The starting design is a 68-residue minibinder set against a bacterial protein, the probable chemoreceptor glutamine deamidase CheD.

Target sequence: MQNIIDVNTGDVKVSCGGEVLRSLALGSCIAVVAYDPASGAGGIAHIMLPGMAPENARLSGTFYAEDAISNMLELFSEAGTDTGNLEVFLVGAANVLKRHDDTICEANINSVLKIMDEKGINVVSSFLGGTERKRVYLDTSSGSVFCSQGDDSDMITLRGPGQNADFVSYI

Starting binder: MKKYKVLMDEDGNVYVIDENGDVKEMDQDEFTEFLVENEKSSDGLEIPNKKKFKYEGKDIISFEVIFP

This is the structural model for those sequences.
């Protein structure tokens, strides 16, 4: 039986022990899924809020995009991973409330993409937007990344064992 | 200063408990809007004392929300 690590809202986890990391109920939240194929280390940051935590609220910082991504990269570094080797997948940011403008999901997408660009991090593929909550799984034993949304039991593969991640999809 | 206790399940249900013990139920996305709106009228947002437990096979997280 393979161990499952739940990465809940505001959590950041990195593992290289062959576990499955998963994030459920991704509405306006965005999961930043990262995998290092060289070492087998994998991680998820489950982000609720765009931007950076206020200076006086650093203890709750990993709810925010900048703080969560920085924390995750620190955990990868402590695990011996060169962040230049990371493959990143973005899942979530659904407009569940069907708001017309200035949505939190758009703000989260923009914030995460800006951070990835500034840090030179390779975003391989994404499954963002729509109006249905998503869920994502990272199997650290194989590097498989797969997701689904709504009541759909069919999985979408963002990274498969032995597959090239030649395609990058942005929304 | 406004302070709330929050329970959030893995299905996106959120229970926000004010200082009088009154419970308001909302979904995760409504809760995120609640946080953003209240932060605008305060000196920030603190989310301390996050805890995780299982209840009936589901992950439940609890935490506090403080608007200074």
């Amino acid at each position: 039986m393979q161990n499952i690590i739940d990465v809940n809202t505001g959590d950041v986890k990195v593992s290289c022990g062959g576990e499955v990391l998963r994030s459920l109920a991704l509405g306006s939240c965005i999961a930043v899924v990262a995998y290092d194929p060289a070492s087998g280390a994998g991680g998820i940051a489950h982000i609720m809020l765009p931007g950076m935590a206020p200076e006086n609220a650093r203890l709750s910082g990993t709810f925010y995009a900048e703080d969560a991504i920085s924390n995750m990269l620190e955990l990868f570094s402590e695990a011996g991973t060169d962040t230049g080797n990371l493959e990143v997948f973005l899942v979530g940011a659904a407009n569940v409330l069907k708001r017309h403008d200035d949505t939190i999901c758009e703000a989260n997408i923009n914030s995460v993409l800006k951070i990835m660009d500034e840090k030179g991090i390779n975003v391989v593929s994404s499954f963002l937007g729509g109006t249905e909550r998503k869920r994502v799984y990272l199997d650290t034993s194989s590097g498989s990344v797969f997701c689904s949304q709504g009541d759909d039991s069919d999985m979408i593969t963002l990274r498969g064992p032995g597959q090239n991640a030649d395609f990058v999809s942005y929304i | 200063m406004k302070k709330y206790k929050v329970l959030m399940d893995e299905d996106g249900n959120v229970y926000v408990i004010d200082e009088n013990g009154d419970v308001k139920e909302m979904d995760q996305d409504e809760f995120t809007e609640f946080l953003v709106e209240n932060e605008k009228s305060s000196d920030g947002l603190e989310i301390p004392n996050k805890k995780k437990f299982k209840y009936e096979g589901k992950d439940i997280i609890s935490f506090e929300v403080i608007f200074p």

All structures and effects on binding here are a prediction model's estimates, presumably reasonable but never measured.

The binder's first helix supplies much of the interface. Its Gln28 and Asp29 hydrogen-bond to the target loop carrying Ala25 and Ser28, while its Thr32 and Leu35 rest on target Ile104 and Met48. Binder Asp27 and Asp29 form salt bridges with target Arg133. Farther along, a binder loop lays Ile47 and Lys50 against target Phe63. Each variant is built on the best design so far, called the template, and compared with it.

In the Q28D variant, the predicted interaction with the target is greatly weakened. The helix's Gln28 hydrogen-bonds to the backbone of target Ala25, but with aspartate the binder cannot be placed reliably. A shorter side chain that cannot donate a hydrogen bond may lose that anchor, though no dependable structure supports the inference. The swap is dropped.

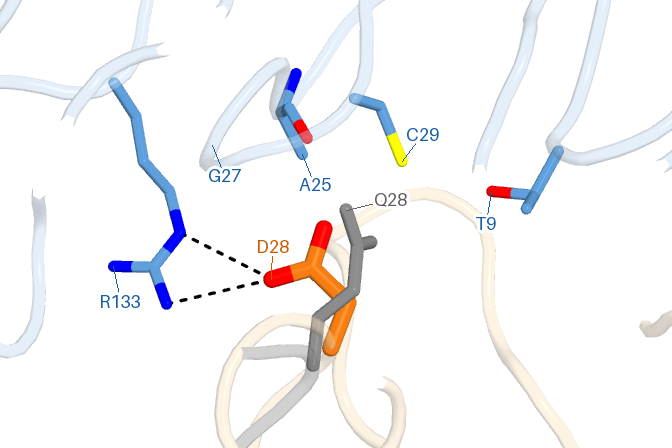
Q28D, with the old side chain in gray, the new one in orange, and target residues including Thr9, Ala25 and Arg133 in blue. Only one of the repeated predictions is pictured each time, with dashes for its possible hydrogen bonds; the text counts only contacts that most of the models share.

With D29N+K50R, the binder is predicted to hold the target about as firmly. On the helix, Asn29 gives up the salt bridge to target Arg133 but hydrogen-bonds to the backbones of Ser28 and Ala94. In the loop, Arg50 repeats lysine's contacts with target Thr9, Asp11 and Phe63. New hydrogen bonds may offset the lost charge pair, but neither swap is tested alone. The template stays.

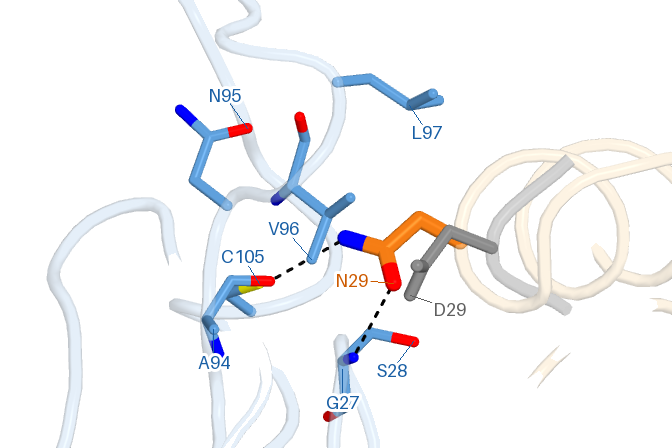
D29N among target Ser28, Ala94, Val96 and Leu97.

Given E10N, the variant is expected to surpass the template in binding the target. Glu10, in a binder loop, only grazes target Leu24 and Ala25, whereas Asn10 settles against Leu24. A neutral amide is plausibly easier than a carboxylate to place beside a hydrophobic side chain. E10N enters the template.

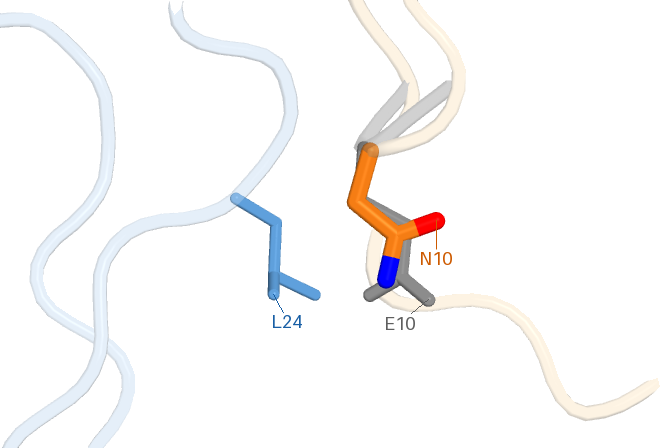
E10N beside target Leu24.

With I47E, the modelled association with the target seems to deteriorate. Ile47 in the binder loop lies against target Ser60 and Phe63 and makes a backbone hydrogen bond to Ser60. Glu47 finds no lasting partner, and binder Leu35 also leaves target Met48. A charged group probably prefers water to this partly aromatic patch. Isoleucine is kept.

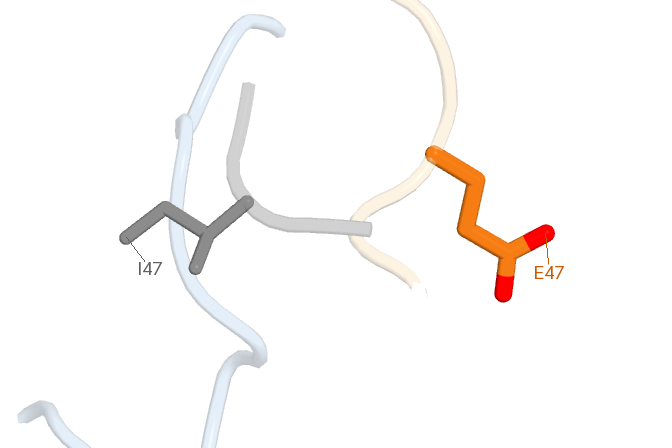
I47E, with the old binder laid onto the new pose and no target residue near enough to draw.

What happens to predicted binding with Q28W is that it drops sharply. The glutamine that bonds to the backbone of target Ala25 is gone, and no trustworthy bound arrangement emerges. The bulky indole may not fit where the helix meets this target loop. The template is unchanged.

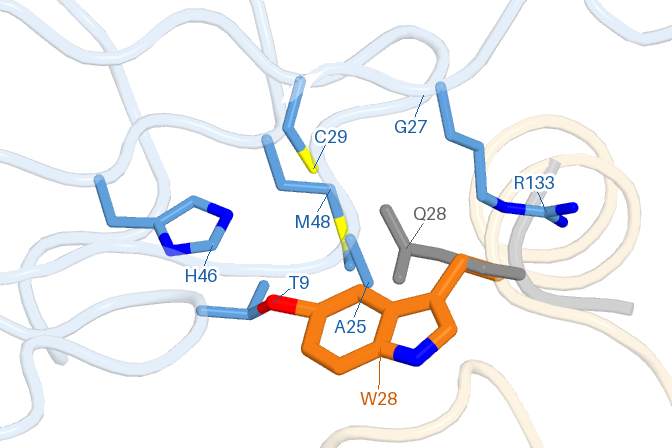
Q28W with target Thr9, Ala25, His46 and Met48.

The E39S variant should bind the target about as well as the template, by prediction. Glu39 on the helix hydrogen-bonds to target Tyr64, while the shorter serine makes no persistent contact. That bond appears dispensable, or is offset as binder Glu46 meets target Asn56. The swap is not carried forward.

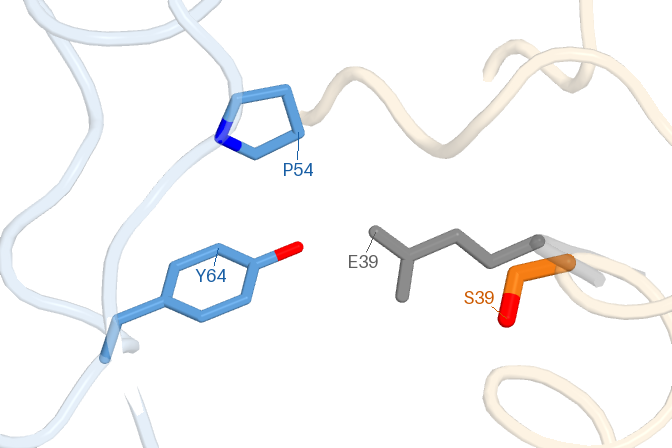
E39S near target Pro54 and Tyr64.

In the I47R variant, the computed interaction is weakened. Arg47 reaches along target Ala57, Arg58 and Leu59 and hydrogen-bonds to the Ala57 backbone, but it abandons isoleucine's contacts with Ser60 and Phe63. Since either charge fares worse, this loop position seems to need hydrophobic packing more than new polar contacts. Ile47 stays.

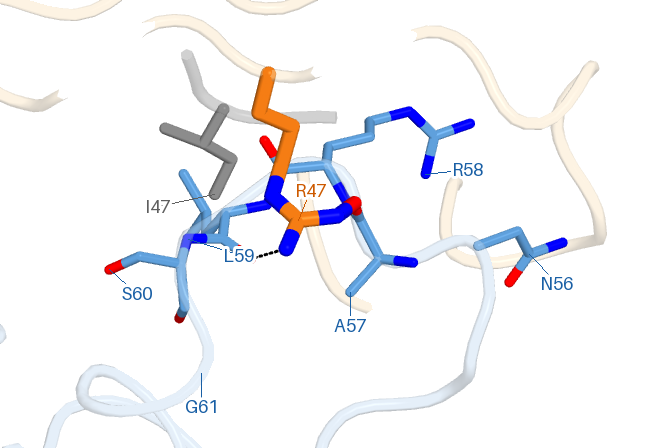
I47R along the target stretch from Asn56 to Gly61, with the old binder laid onto the new pose.

With D11E+E33Y, the binder is predicted to hold the target more firmly. Binder loop position 11 hardly reaches the target with either acid. On the helix, Tyr33 gives up glutamate's salt bridge to target Arg99, lies against Leu97, Arg99, Asp102 and Ile104, and hydrogen-bonds to Asp102. A ring tipped with a hydroxyl suits such a mixed surface. However, binder Asn10 also gains a hydrogen bond to target Asp6, as does binder Gln28 to target Thr9, and neither swap can be credited alone. Both join the template.

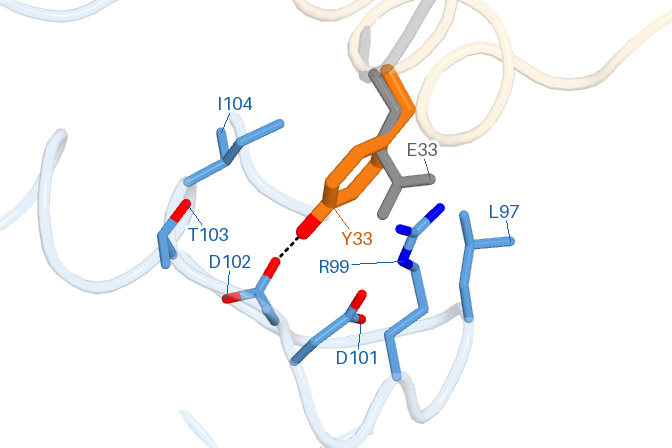
E33Y against target Leu97, Arg99, Asp102 and Ile104.

Given K52S, the variant is expected to outdo the template in binding. Lys52, on the binder's fourth strand, forms a salt bridge with target Asp11, which serine scarcely reaches. Hydrogen bonds from binder Glu46 and Lys50 to target Asn56 and Gly10 also disappear. These losses do not explain the improvement. K52S is carried forward.

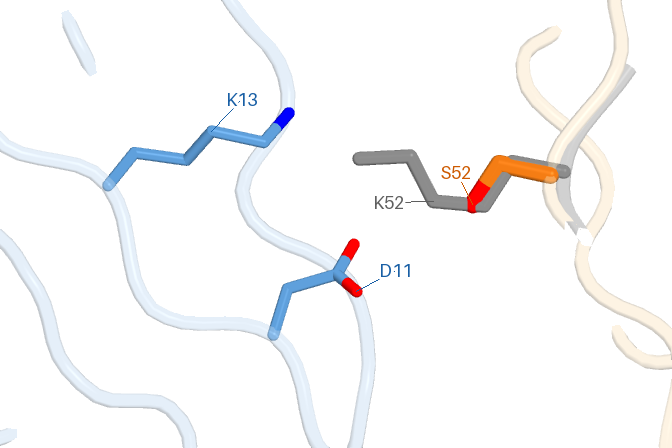
K52S near target Asp11 and Lys13.

With Q28D on this newer template, the modelled association seems to hold. Binder Gln28 now hydrogen-bonds to target Thr9, and Asp28 trades that for a salt bridge with target Arg133. The same swap is very costly in the starting design, so the intervening changes apparently make the interface more tolerant of it. With no clear gain, Gln28 remains.

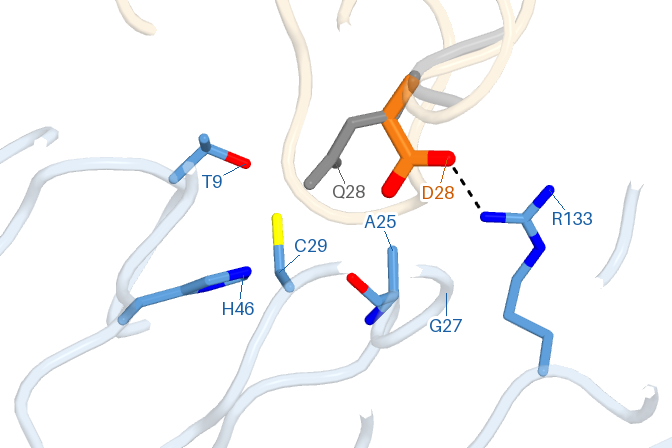
Q28D with target Thr9, His46 and Arg133.

With S42P+I61S, predicted binding goes down. Binder loop position 42 has no stable contact before or after. On the fifth strand, Ile61 rests on target Thr9, whereas Ser61 only brushes Asn8. Lost packing, a stiffer loop or both could be responsible, and this variant cannot separate them. Neither swap is kept.

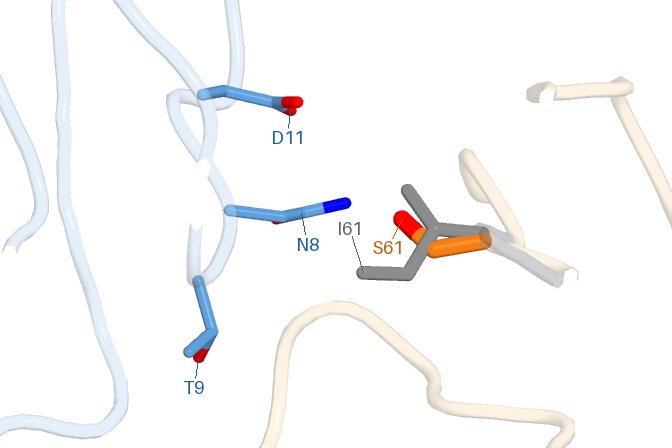
I61S near target Asn8, Thr9 and Asp11.

The S42P variant is expected to bind less tightly than the template. Neither serine nor proline engages the target steadily, though binder Asp29 loses its packing against target Gly27. Proline restricts the backbone and may disturb the neighboring helix indirectly. This swap is harmful by itself, which leaves the effect of I61S unresolved. Ser42 stays.

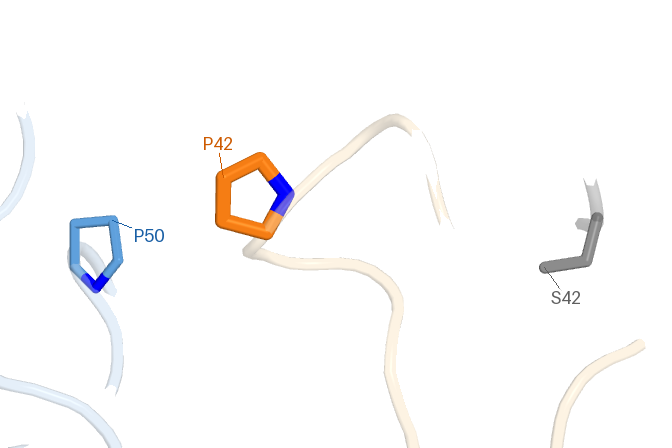
S42P near target Pro50, with the old binder laid onto the new pose.

In the Q28M variant, the predicted interaction is weakened. Met28 touches target Thr9, Cys29 and Met48 but lacks glutamine's hydrogen bond to Thr9. On this template glutamine and aspartate both find polar partners, and extra nonpolar contact seems a poor substitute. The swap is dropped.

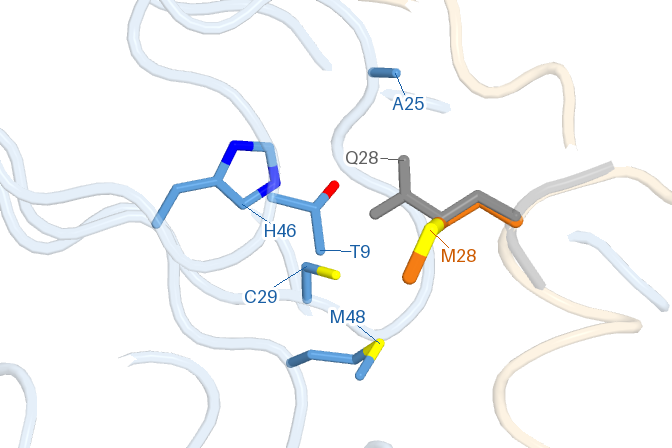
Q28M among target Thr9, Cys29 and Met48.

With M8I+Q28D, the binder is predicted to hold the target less firmly. Ile8, on the first strand, sits against target Thr9 as methionine does, and Asp28 again pairs with target Arg133. Because Q28D alone is about neutral on this template, the cost points to M8I or to the combination. Branched isoleucine may fit less well than flexible methionine, though the contacts show no clear cause. The template stands.

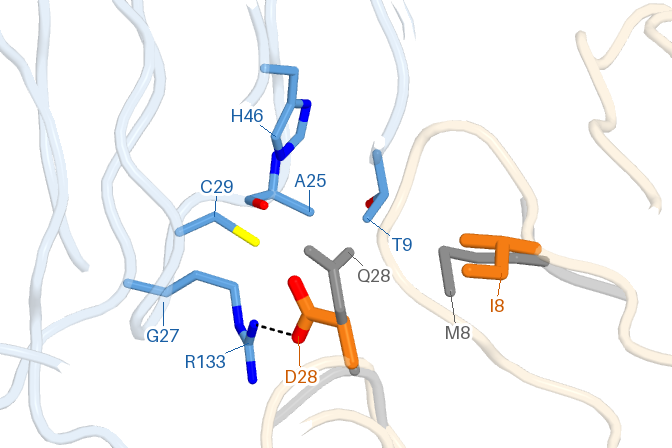
Q28D in the M8I+Q28D variant, with target Thr9, Ala25 and Arg133.

Given L35Q, the variant is expected to fall far short of the template in binding. Both side chains reach from the helix to target Met48, but glutamine presses a polar amide against a hydrophobic partner, probably shedding water without compensation. Binder Glu37 also loses its salt bridge to target Arg99, and new hydrogen bonds to target Tyr64 and Asn56 do not rescue the design. Leu35 is kept.

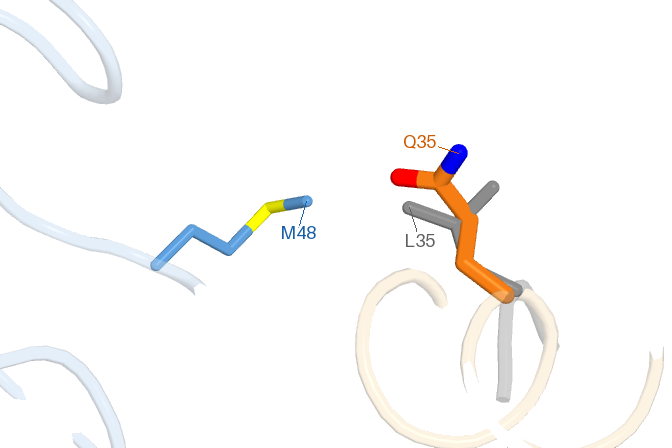
L35Q beside target Met48.

With V36A, the computed association seems to deteriorate. Val36 on the helix leans on target Ile104, which alanine can only skim, and binder Asp29 loses a hydrogen bond to target Ser28. Trimming the side chain likely leaves a gap in the hydrophobic face. Valine remains.

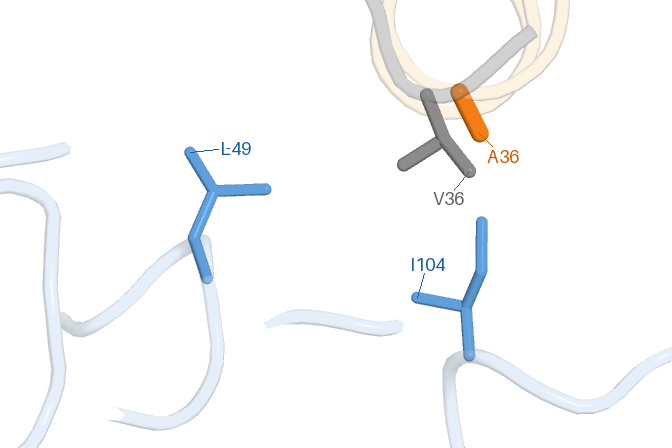
V36A near target Leu49 and Ile104.

What happens to predicted binding with L45P is that it goes down. Leu45 in the binder loop lightly touches target Leu49, Pro54, Ala57, Ser60 and Tyr64. With proline, a backbone hydrogen bond to Tyr64 takes the place of those contacts. Leucine's loose coverage, or the backbone freedom it allows, may be worth more than that bond. The swap is discarded.

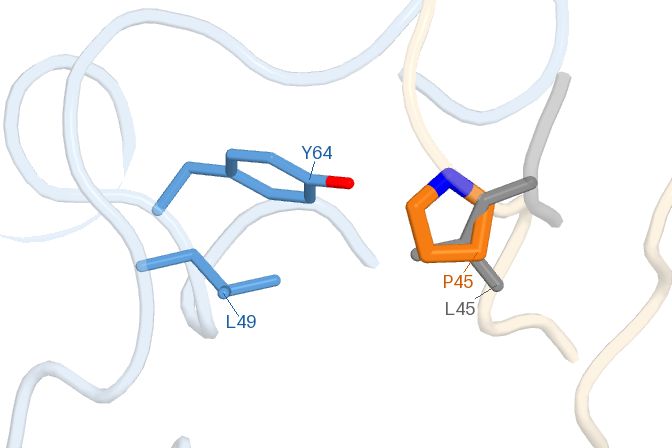
L45P near target Leu49 and Tyr64.

The E30D variant is predicted to bind about as well as the template. Either acid at this helix position rests against target Leu97, so the extra methylene of glutamate appears to matter little. The template keeps Glu30.

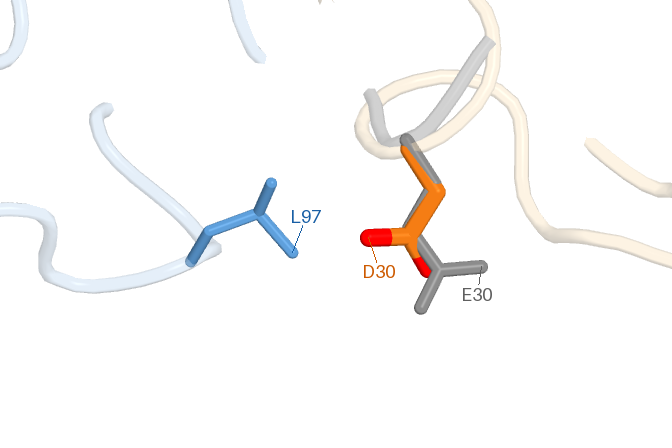
E30D beside target Leu97.

The best design overall is E10N+D11E+E33Y+K52S. It is predicted to bind far better than the start, and its interface is modelled with confidence.

Final binder: MKKYKVLMDNEGNVYVIDENGDVKEMDQDEFTYFLVENEKSSDGLEIPNKKSFKYEGKDIISFEVIFP

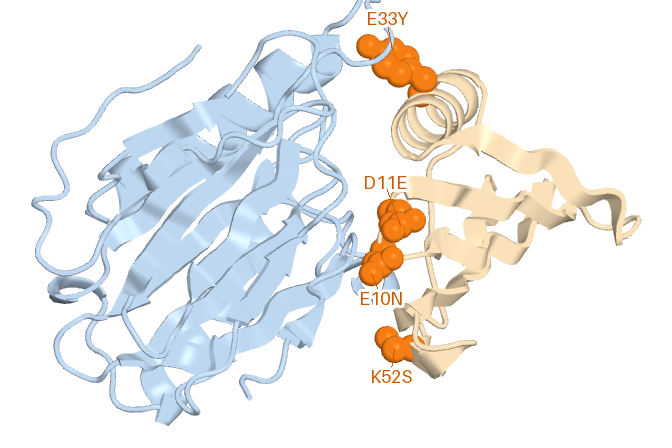
The whole final complex, with the target in pale blue, the binder in pale orange, and side chains that differ from the start as orange spheres.

Against this target, the predictions favor a helix with a well-filled hydrophobic face: binder Leu35 on target Met48, and binder Val36 on target Ile104. Polar anchors sit alongside. Binder Gln28 hydrogen-bonds to target Thr9, and binder Asp27 and Asp29 pair with target Arg133, although Asn29 is tolerated together with K50R. Tyr33, favored in company with Glu11, covers the target patch of Leu97, Arg99, Asp102 and Ile104. Outside the helix, the preferred binder residues are hydrophobic Ile47 against target Ser60 and Phe63, a positive side chain at 50 facing target Asp11, neutral Asn10, and serine over lysine at 52.

The predictions disfavor a polar side chain at binder position 35, a smaller one at 36, either charge at 47, tryptophan or methionine at 28, and proline at loop positions 42 and 45. Aspartate at 28 is tolerated only in some backgrounds. Overall, they favor preserving the hydrophobic contacts and the loop backbone over keeping every salt bridge.